# Sequential mutation of a nanobody against a thioredoxin domain-containing protein

The target was a thioredoxin domain-containing protein from a eukaryote, and the binder was a nanobody. Residues are numbered sequentially along each chain.

Target sequence: MSKIVRVPSPAEFDSIMADLADEPLVFVVFISSVAPETGETWCPDCVIADPVIRKTVFELKNAILVECPVGSRDEYKNRPEHPYRVHPKIQLRAIPTLMRWKGDGPVGTPLVEEGCLVPEDIHKLAEL

Starting nanobody, the first current lead: EVQLVESGGGLVQAGGSLRLSCVASGILSSDAVLAWYRQPPGNERDWVATILREHGAYADSVKGRFTVSRDNAKNTLYLQMNSLEPEDTATYYCWDFFLDIWGQGTLVTVSS

Predicted starting complex, target first:
């Protein structure tokens, strides 16, 4: 069955992904954090992308979707030192960003912003 | 069963405008993810725009020229196309992501 794994903060990313290294079908998505009082993200593009990514990935059998909130707007915007921006295998430039992750790193070309809204491109990542 | 029907296509000169409509025969959820795709002659379908509630997103090739919108009371999705170019010539389809249903398409021809 397909499932979601959350990475609560960037500091936990590497250890969580190491636990998934042998899994055959892993996607990682970087998104804005959800405001506790509203349940909504501060990133409008993530509003559209979230349902598209979740449904498309869950239609794949035995897929794992690793959700990686980047933090609040203040923690992410204009912060070039953000851990996901400086991470050597991620180098996050924009959110949402969806990556196929295989073993210890990404494979294929990440889908960025509106690129996350094309289910056929998510399927192409799954085939790598 | 919900059916989607596009209309508003036709022949237009480059630089002109058209407004496409996509009418649903059944109730569309206010949280539906609705999209426009287009298929140029002899090519695969290309994504054009997606809307969820008031949030729209666009392919780079149409940003600033096309606007997607919806009218929930009329169960209708719209695509306003301005500054049309010959490269915009295609059959335009609307699509409901969650129901996975497509309209039959409406042809837009942009002449130079």
């Amino acid at each position: 069955m397909s499932k979601i794994v959350r990475v609560p903060s960037p500091a936990e990313f590497d250890s969580i992904m190491a636990d998934l290294a042998d899994e055959p079908l892993v996607f990682v998505v970087f998104i804005s954090s959800v405001a506790p009082e509203t349940g909504e993200t501060w990133c409008p593009d993530c509003v559209i992308a979230d349902p598209v990514i979740r449904k498309t990935v869950f239609e794949l059998k035995n897929a794992i979707l690793v959700e990686c909130p980047v933090g609040s707007r203040d923690e992410y915007k204009n912060r070039p030192e953000h851990p996901y921006r400086v991470h050597p295998k991620i180098q996050l430039r924009a959110i949402p960003t969806l990556m196929r992750w295989k073993g210890d790193g990404p494979v294929g070309t990440p889908l960025v912003e509106e690129g996350c809204l094309v289910p056929e491109d998510i399927h192409k990542l799954a085939e790598l | 069963e919900v059916q989607l029907v596009e209309s508003g296509g036709g022949l237009v000169q480059a630089g002109g405008s058209l407004r496409l409509s996509c009418v649903a025969s059944g109730i569309l959820s206010s949280d539906a993810v609705l999209a426009w795709y287009r298929q140029p002659p002899g090519n695969e379908r290309d994504w054009v725009a997606t809307i969820l509630r008031e949030h729209g997103a666009y392919a780079d090739s149409v940003k600033g020229r096309f606007t997607v919108s919806r009218d929930n009371a009329k169960n209708t999705l719209y695509l306003q196309m301005n500054s049309l170019e010959p490269e915009d010539t295609a059959t335009y389809y609307c699509w409901d992501f969650f129901l996975d249903i497509w309209g039959q398409g409406t042809l837009v021809t942009v002449s130079s």

No laboratory measurements entered this work; the structures and the effects on binding were all computed predictions.

## 1. Trial 1: F97I

The first mutation replaced Phe97, in CDR3 of the binder, with isoleucine. Phe97 packed against Val52, Lys55 and Pro119 of the target. F97I seemed to diminish predicted affinity, and the current lead was kept. In the model, Ile97 made a backbone hydrogen bond to the target's Lys55 but no longer packed on any of the three residues. The lost side-chain packing probably outweighed the hydrogen bond.

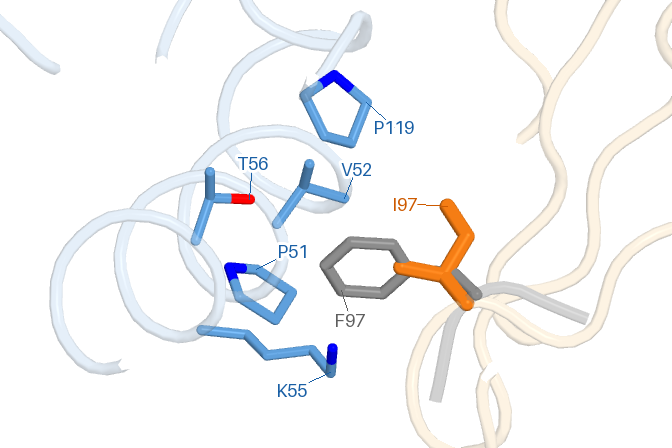
Close-up of F97I, with the old side chain in gray, the new one in orange and target residues Pro51, Val52, Lys55, Thr56 and Pro119 in blue. The close-ups each come from a single predicted structure, whose polar contacts are dashed; the description keeps to bonds found in a majority of the models.

## 2. Trial 2: F98R

The neighboring CDR3 residue, Phe98, packed on the target's Pro51 and Lys55. Here it became arginine. For F98R the predicted affinity was flagged as down, and by a wide margin, so the mutation was not carried forward. The model gave no reliable placement for the variant. A likely reason is charge: arginine and the target's Lys55 are both positive, and the aromatic ring that had covered Pro51 was gone.

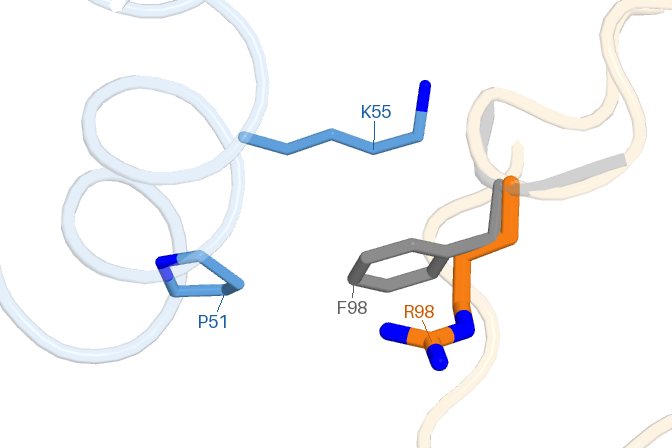
Close-up of F98R, laid onto the earlier design's pose, with target residues Pro51 and Lys55.

## 3. Trial 3: L52W/Y58P

Two CDR2 residues of the binder changed together. Leu52 packed on the target's Val47 and Ile48, while Tyr58 made only slight contact with Glu114. The binder was altered by L52W/Y58P, and its predicted grip on the target was thereby greatly loosened. The current lead stood. No dependable pose came out of the model, so the new contacts are unknown. Tryptophan may have been too bulky at 52 and proline may have disturbed the backbone at 58, but the pair cannot be separated.

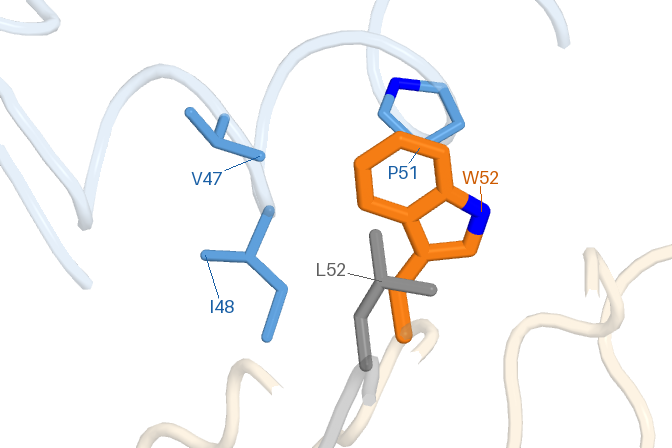
Close-up of L52W, with target residues Val47, Ile48 and Pro51.

## 4. Trial 4: G56S/F97I

F97I was tried again, now with G56S in CDR2. Gly56 lay at the edge of the contact with the target's Ile48; Phe97 still packed on Val52, Lys55 and Pro119. The prediction for G56S/F97I was listed as strongly unfavorable, and neither mutation was kept. The interface could not be modelled with confidence. F97I alone had already been predicted to weaken binding, probably through lost packing; whether G56S deepened the loss is unclear.

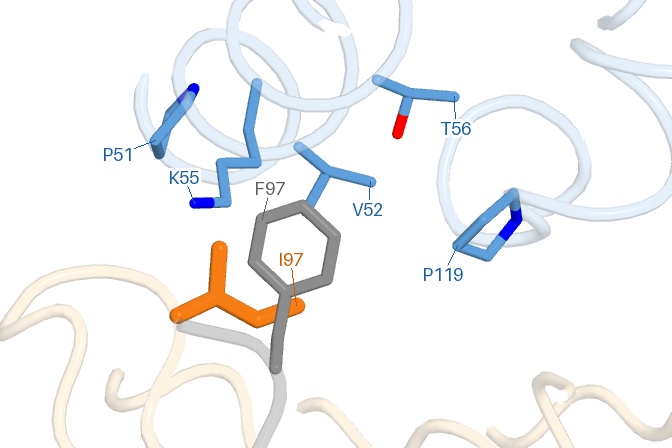
Close-up of F97I, with target residues Pro51, Val52, Lys55, Thr56 and Pro119.

## 5. Trial 5: F97E

Phe97, with its packing on the target's Val52, Lys55 and Pro119, was next replaced by glutamate. With F97E applied to the binder, binding was predicted to go down steeply, and the current lead remained unchanged. The variant's pose was too uncertain to read contacts from. Glutamate could in principle attract the target's Lys55, but its charge is poorly suited to Val52 and Pro119, which probably mattered more.

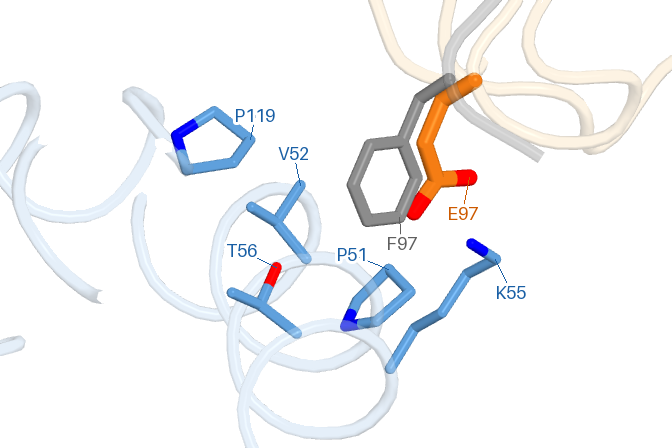
Close-up of F97E, laid onto the earlier design's pose, with target residues Pro51, Val52, Lys55, Thr56 and Pro119.

## 6. Trial 6: T50D/R53F

This trial paired two CDR2 mutations. Thr50 lightly touched the target's Ile48 and Leu117, and Arg53 lightly touched Val47. T50D/R53F seemed to diminish predicted affinity severely, and the pair was dropped. The model offered no trustworthy arrangement of the new side chains. A charged aspartate facing Ile48 and Leu117 is a plausible cause, though the share belonging to R53F was not isolated.

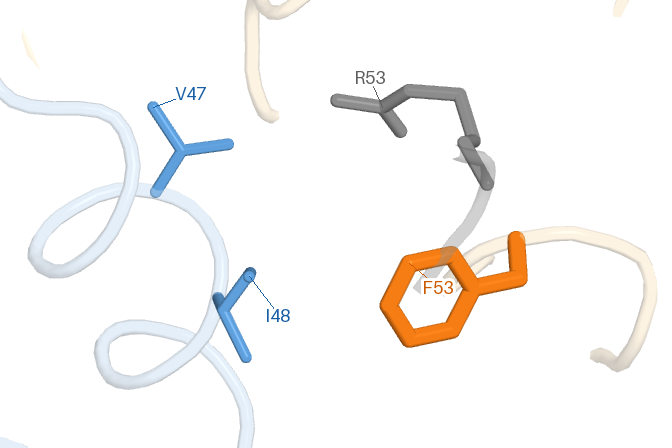
Close-up of R53F, with target residues Val47 and Ile48.

## 7. Trial 7: F97G

At position 97 the mutation to glycine removed the side chain that had packed on the target's Val52, Lys55 and Pro119. For F97G the predicted affinity was again flagged as far down, leaving the current lead in place. The binding pose was not resolved with confidence. Glycine has no side chain with which to replace the lost hydrophobic contact, and this probably explains the result.

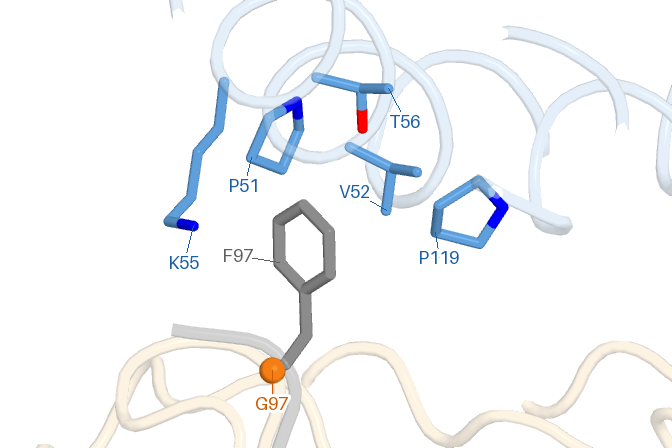
Close-up of F97G, laid onto the earlier design's pose, with target residues Pro51, Val52, Lys55, Thr56 and Pro119.

## 8. Trial 8: L52E/F97L

One mutation in CDR2 was combined with one in CDR3. Leu52 packed on the target's Val47 and Ile48, and Phe97 on Val52, Lys55 and Pro119. The binder was altered by L52E/F97L, and its predicted grip was thereby loosened to a large degree. Neither mutation was carried forward. The model did not settle on a credible interface. Placing a charged glutamate against Val47 and Ile48 was probably costly, but this trial alone could not apportion the effect.

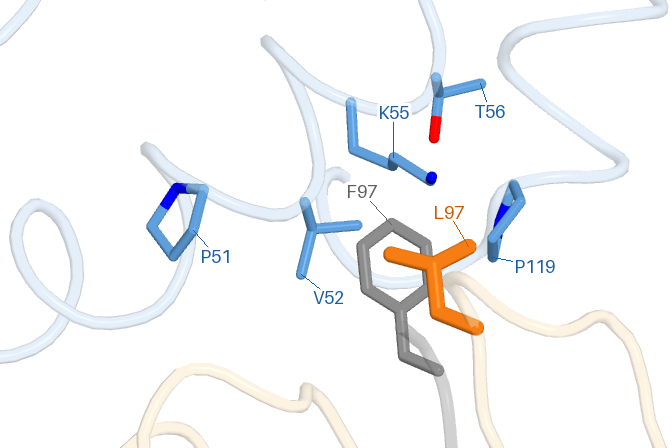
Close-up of F97L, with target residues Pro51, Val52, Lys55, Thr56 and Pro119.

## 9. Trial 9: L52F

Leu52 was then changed alone, to phenylalanine. The original side chain packed on the target's Val47 and Ile48. The predicted effect of L52F on binding was listed as about null, and the current lead, with Leu52, was retained. Phe52 kept both contacts and added Pro51, which binder residue Val33 in CDR1 also reached. Binder residue His55, however, lost its packing on Ile48. These gains and losses may roughly have cancelled.

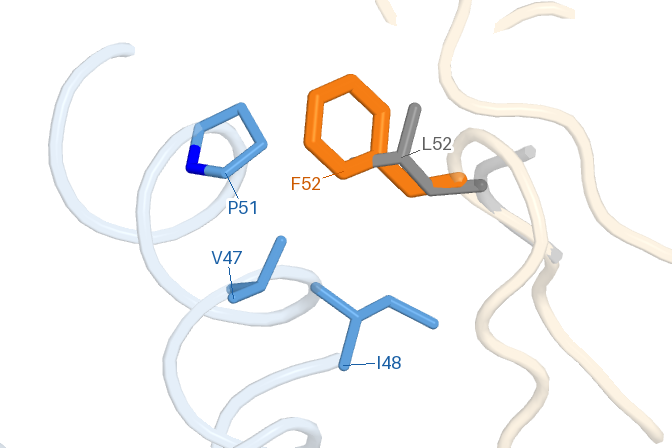
Close-up of L52F, with target residues Val47, Ile48 and Pro51.

## 10. Trial 10: L52V

The same residue, still leucine and still packed on the target's Val47 and Ile48, was shortened to valine. With L52V applied, binding was predicted to go down sharply, and the mutation was discarded. No confident contacts could be assigned. Valine is also hydrophobic, so the likely problem was size: the smaller side chain may not have filled the space against the target.

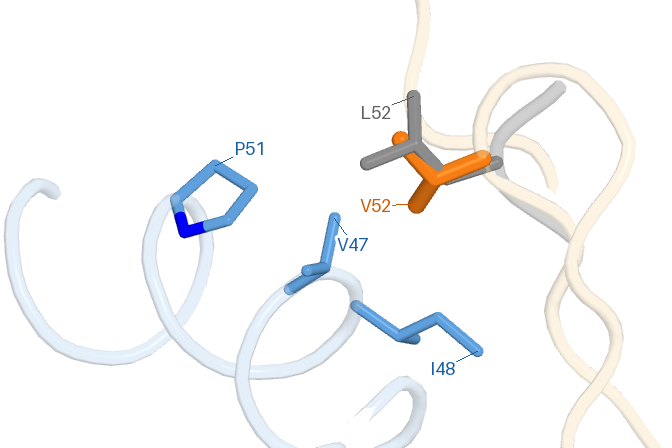
Close-up of L52V, with target residues Val47, Ile48 and Pro51.

## 11. Trial 11: Y58F/F97Y

Two aromatic residues exchanged one hydroxyl group: Tyr58 lost it and Phe97 gained it. Tyr58 made marginal contact with the target's Glu114, and Phe97 packed on Val52, Lys55 and Pro119. Y58F/F97Y seemed to diminish predicted affinity greatly, so the current lead was unchanged. The variant's placement was unreliable. A polar hydroxyl near Val52 and Pro119 may have been unwelcome, but the loss of Tyr58's hydroxyl could also have contributed.

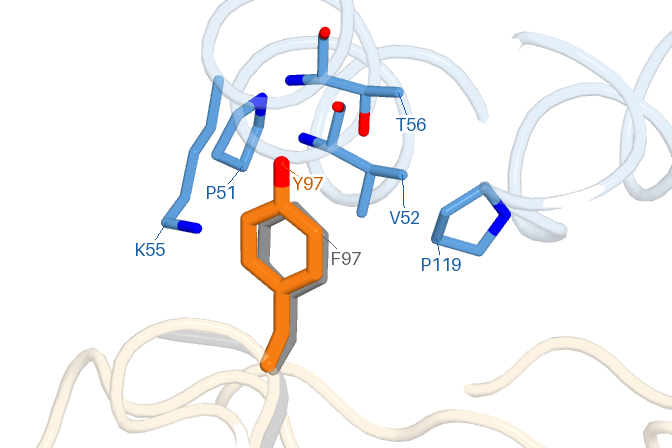
Close-up of F97Y, laid onto the earlier design's pose, with target residues Pro51, Val52, Lys55, Thr56 and Pro119.

## 12. Trial 12: F97L

F97L was now tested without a partner, replacing the phenylalanine that packed on the target's Val52, Lys55 and Pro119. For F97L the predicted affinity was flagged as up, and the mutation was carried forward into a new current lead. Leu97 kept its packing on Val52 and Lys55 and gained a backbone hydrogen bond to Lys55, while losing Pro119. Binder residue Val33 also came to pack on Pro51. Ile97 had shown the same hydrogen bond without the packing, so the combination of the two probably mattered. The result also suggests that L52E, not F97L, was the harmful part of trial 8.

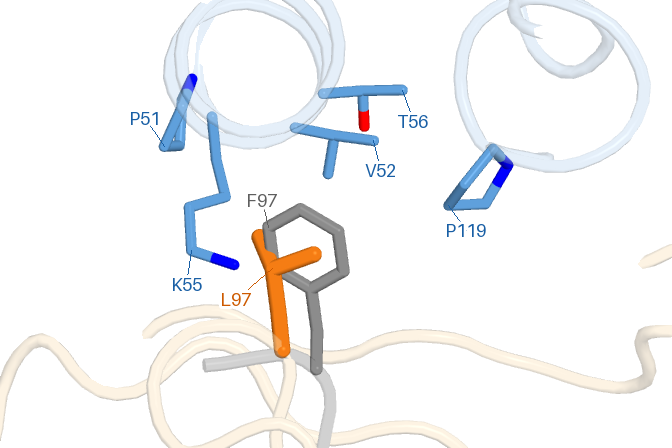
Close-up of F97L, with target residues Pro51, Val52, Lys55, Thr56 and Pro119.

## 13. Trial 13: T50L

In the new current lead, Thr50 in CDR2 packed on the target's Ile48. It was changed to leucine. The binder was altered by T50L, and its predicted grip was thereby much loosened; Thr50 was kept. The model produced no firm pose. Leucine should suit a hydrophobic neighbor such as Ile48, so polarity does not explain the loss. Its greater bulk may have been the difficulty.

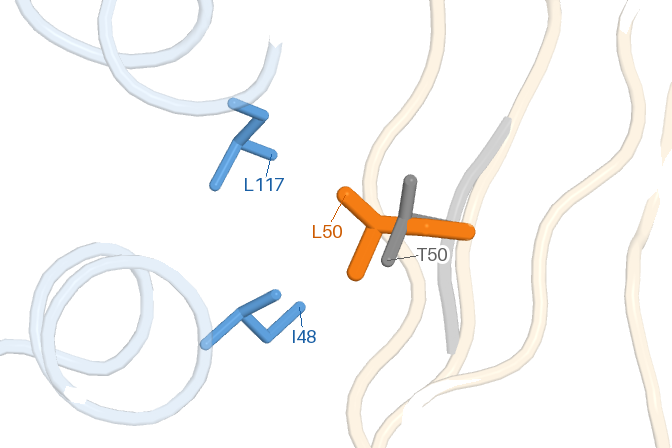
Close-up of T50L, laid onto the earlier design's pose, with target residues Ile48 and Leu117.

## 14. Trial 14: L97N

Leu97 packed on the target's Val52 and Lys55 and made its backbone hydrogen bond to Lys55. The mutation put asparagine in its place. The predicted effect of L97N was listed as highly unfavorable, and the current lead kept Leu97. The new interface could not be placed with confidence. Asparagine is close to leucine in size but polar, which points to the loss of a hydrophobic side chain as the likely cause.

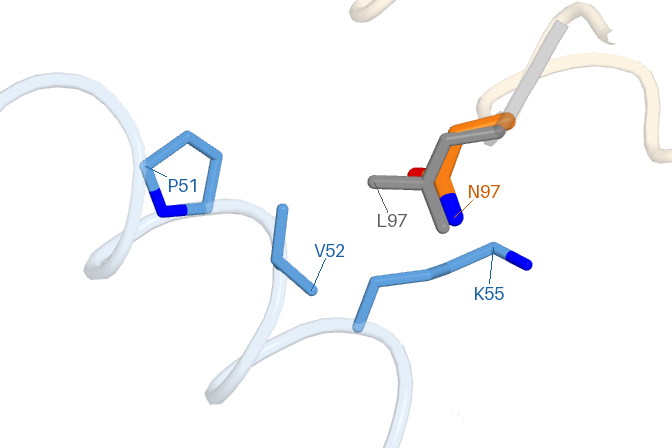
Close-up of L97N, laid onto the earlier design's pose, with target residues Pro51, Val52 and Lys55.

## 15. Trial 15: L52F

L52F was repeated, this time beside Leu97. Leu52 now packed on the target's Val47, Ile48 and Pro51. With L52F applied to this binder, binding was predicted to go up, and Phe52 entered the current lead. It packed on the same three residues, while His55 of the binder exchanged Ile48 for Pro44. The larger aromatic surface may have helped, but the contacts do not fully explain why the mutation was favorable here and neutral beside Phe97.

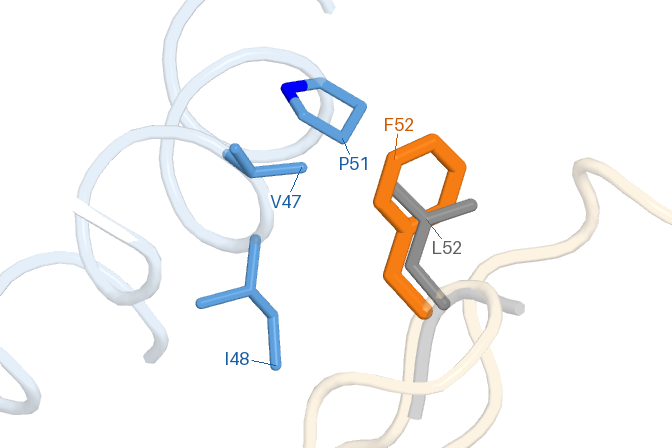
Close-up of L52F, with target residues Val47, Ile48 and Pro51.

## 16. Trial 16: H55Y/G56S

Two adjacent CDR2 residues were changed. His55 packed on the target's Pro44 and Val47, and Gly56 only grazed Ile48. H55Y/G56S seemed to enhance predicted affinity, and both mutations were carried forward. Tyr55 held Pro44 and Val47 and added Ile48; Ser56 kept the same marginal contact as glycine. The broader aromatic packing of Tyr55 is the likelier source of the gain, though the two mutations were not tested apart.

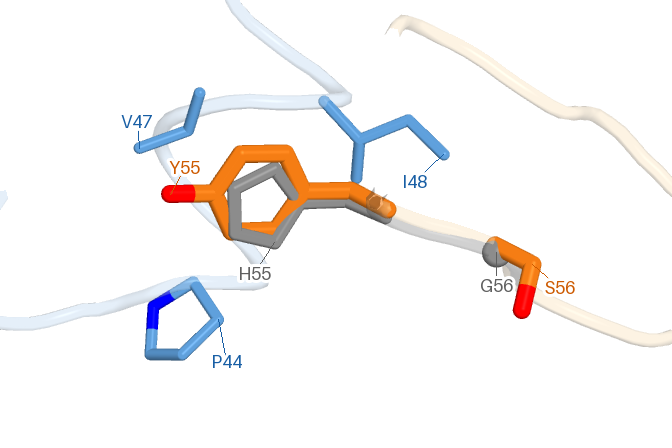
Close-up of H55Y/G56S, with target residues Pro44, Val47 and Ile48.

## 17. Trial 17: L97Y

Tyrosine was placed at 97 again, now alone and in place of leucine. Leu97 packed on the target's Val52 and Lys55, with its backbone hydrogen bond to Lys55. For L97Y the predicted affinity was flagged as far down, and Leu97 was retained. No reliable pose was obtained. As phenylalanine had been tolerated here, the added polar hydroxyl may have been the main problem.

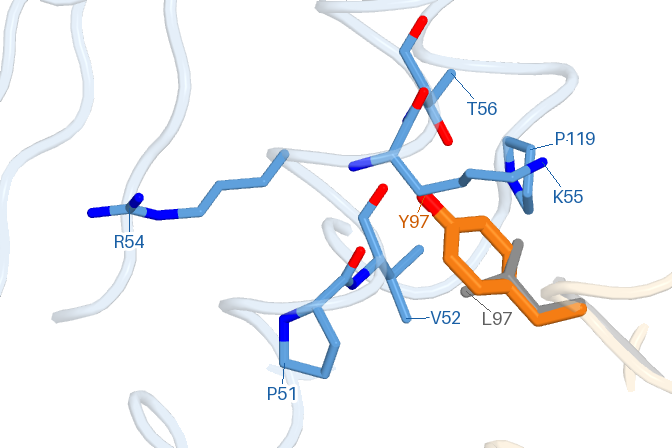
Close-up of L97Y, laid onto the earlier design's pose, with target residues Pro51, Val52, Arg54, Lys55, Thr56 and Pro119.

## 18. Trial 18: Y55M

Tyr55, which packed on the target's Pro44, Val47 and Ile48, was changed to methionine. The binder was altered by Y55M, and its predicted grip was thereby loosened considerably; the current lead kept Tyr55. Met55 still packed on Pro44 and Val47 but lost Ile48. Methionine is hydrophobic but not aromatic, so the missing ring probably accounts for at least part of the loss.

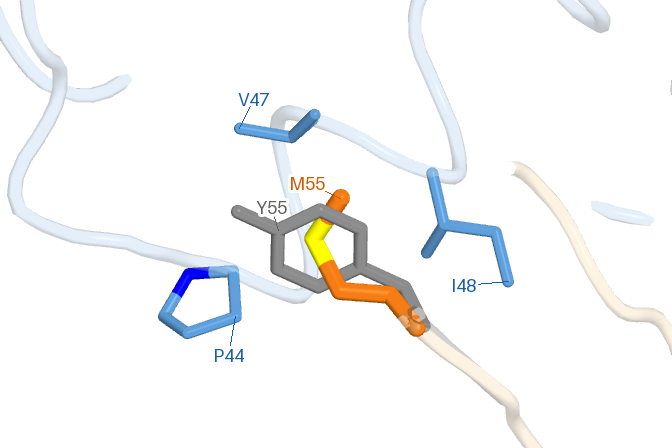
Close-up of Y55M, with target residues Pro44, Val47 and Ile48.

## 19. Trial 19: S56Y/Y58R

The last trial changed two peripheral CDR2 residues. Ser56 lightly touched the target's Ile48, and Tyr58 lightly touched Glu114. The predicted effect of S56Y/Y58R was listed as strongly unfavorable, and neither mutation was kept. Tyr56 and Arg58 made the same slight contacts as their predecessors, so the contacts do not explain the drop, even though arginine and Glu114 carry opposite charges.

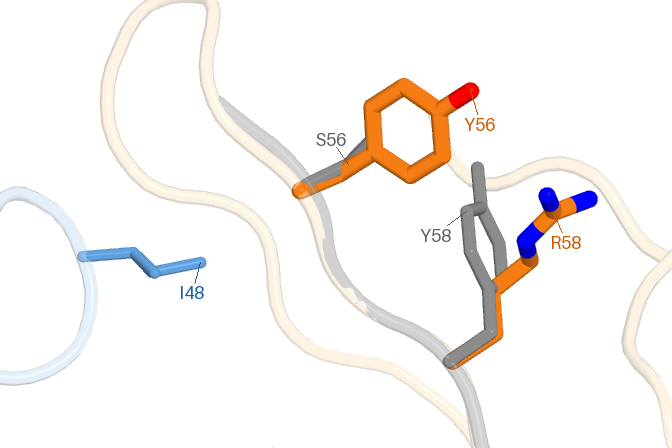
Close-up of S56Y/Y58R, with target residue Ile48.

## 20. The final design and what the target favors

The best design was the lead from trial 16, which carried L52F, H55Y, G56S and F97L. Its binding was predicted to be far better than that of the starting nanobody.

Final nanobody sequence: EVQLVESGGGLVQAGGSLRLSCVASGILSSDAVLAWYRQPPGNERDWVATIFREYSAYADSVKGRFTVSRDNAKNTLYLQMNSLEPEDTATYYCWDLFLDIWGQGTLVTVSS

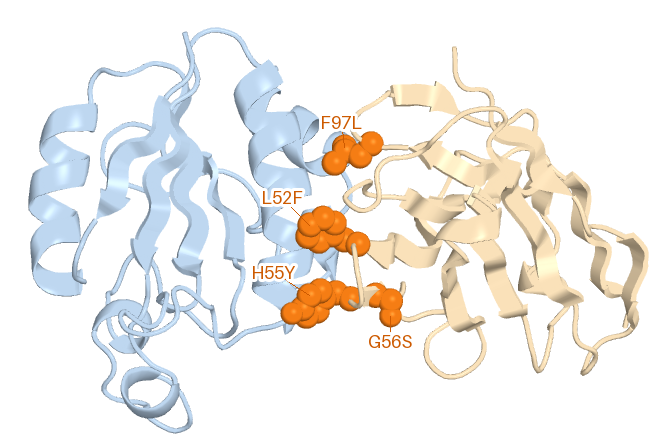
The whole final complex, with the target in pale blue, the binder in pale orange and the side chains that differ from the start as orange spheres.

The predictions favored a largely hydrophobic binder surface against this target. At position 97, they favored leucine, which packed on the target's Val52 and Lys55. Phenylalanine was serviceable and isoleucine weaker, while glutamate, glycine, asparagine and tyrosine were best avoided. At position 52, a large hydrophobic side chain was needed against Val47, Ile48 and Pro51: phenylalanine was best once Leu97 was present, and valine fell well short. Glutamate was probably harmful there, and tryptophan remains doubtful because it was tested only with Y58P.

At position 55, tyrosine suited Pro44, Val47 and Ile48 better than methionine did, although its advantage over histidine was seen only together with G56S. Position 98 favored an aromatic residue on Pro51 and Lys55, not a positive charge. Thr50 was best left alone, since leucine failed there and aspartate fared badly in a pair. Every change to Tyr58 accompanied a large predicted loss, but always with a partner, so keeping it is the cautious choice.

Several contacts were never varied. Binder residues Trp47 and Trp95 packed on the edge formed by Glu114, Leu117, Val118 and Pro119, and Lys63 formed a salt bridge with Glu114. These seem worth preserving. Asp60 sat close to Glu114 with the same negative charge, an apparent mismatch whose replacement remains untested.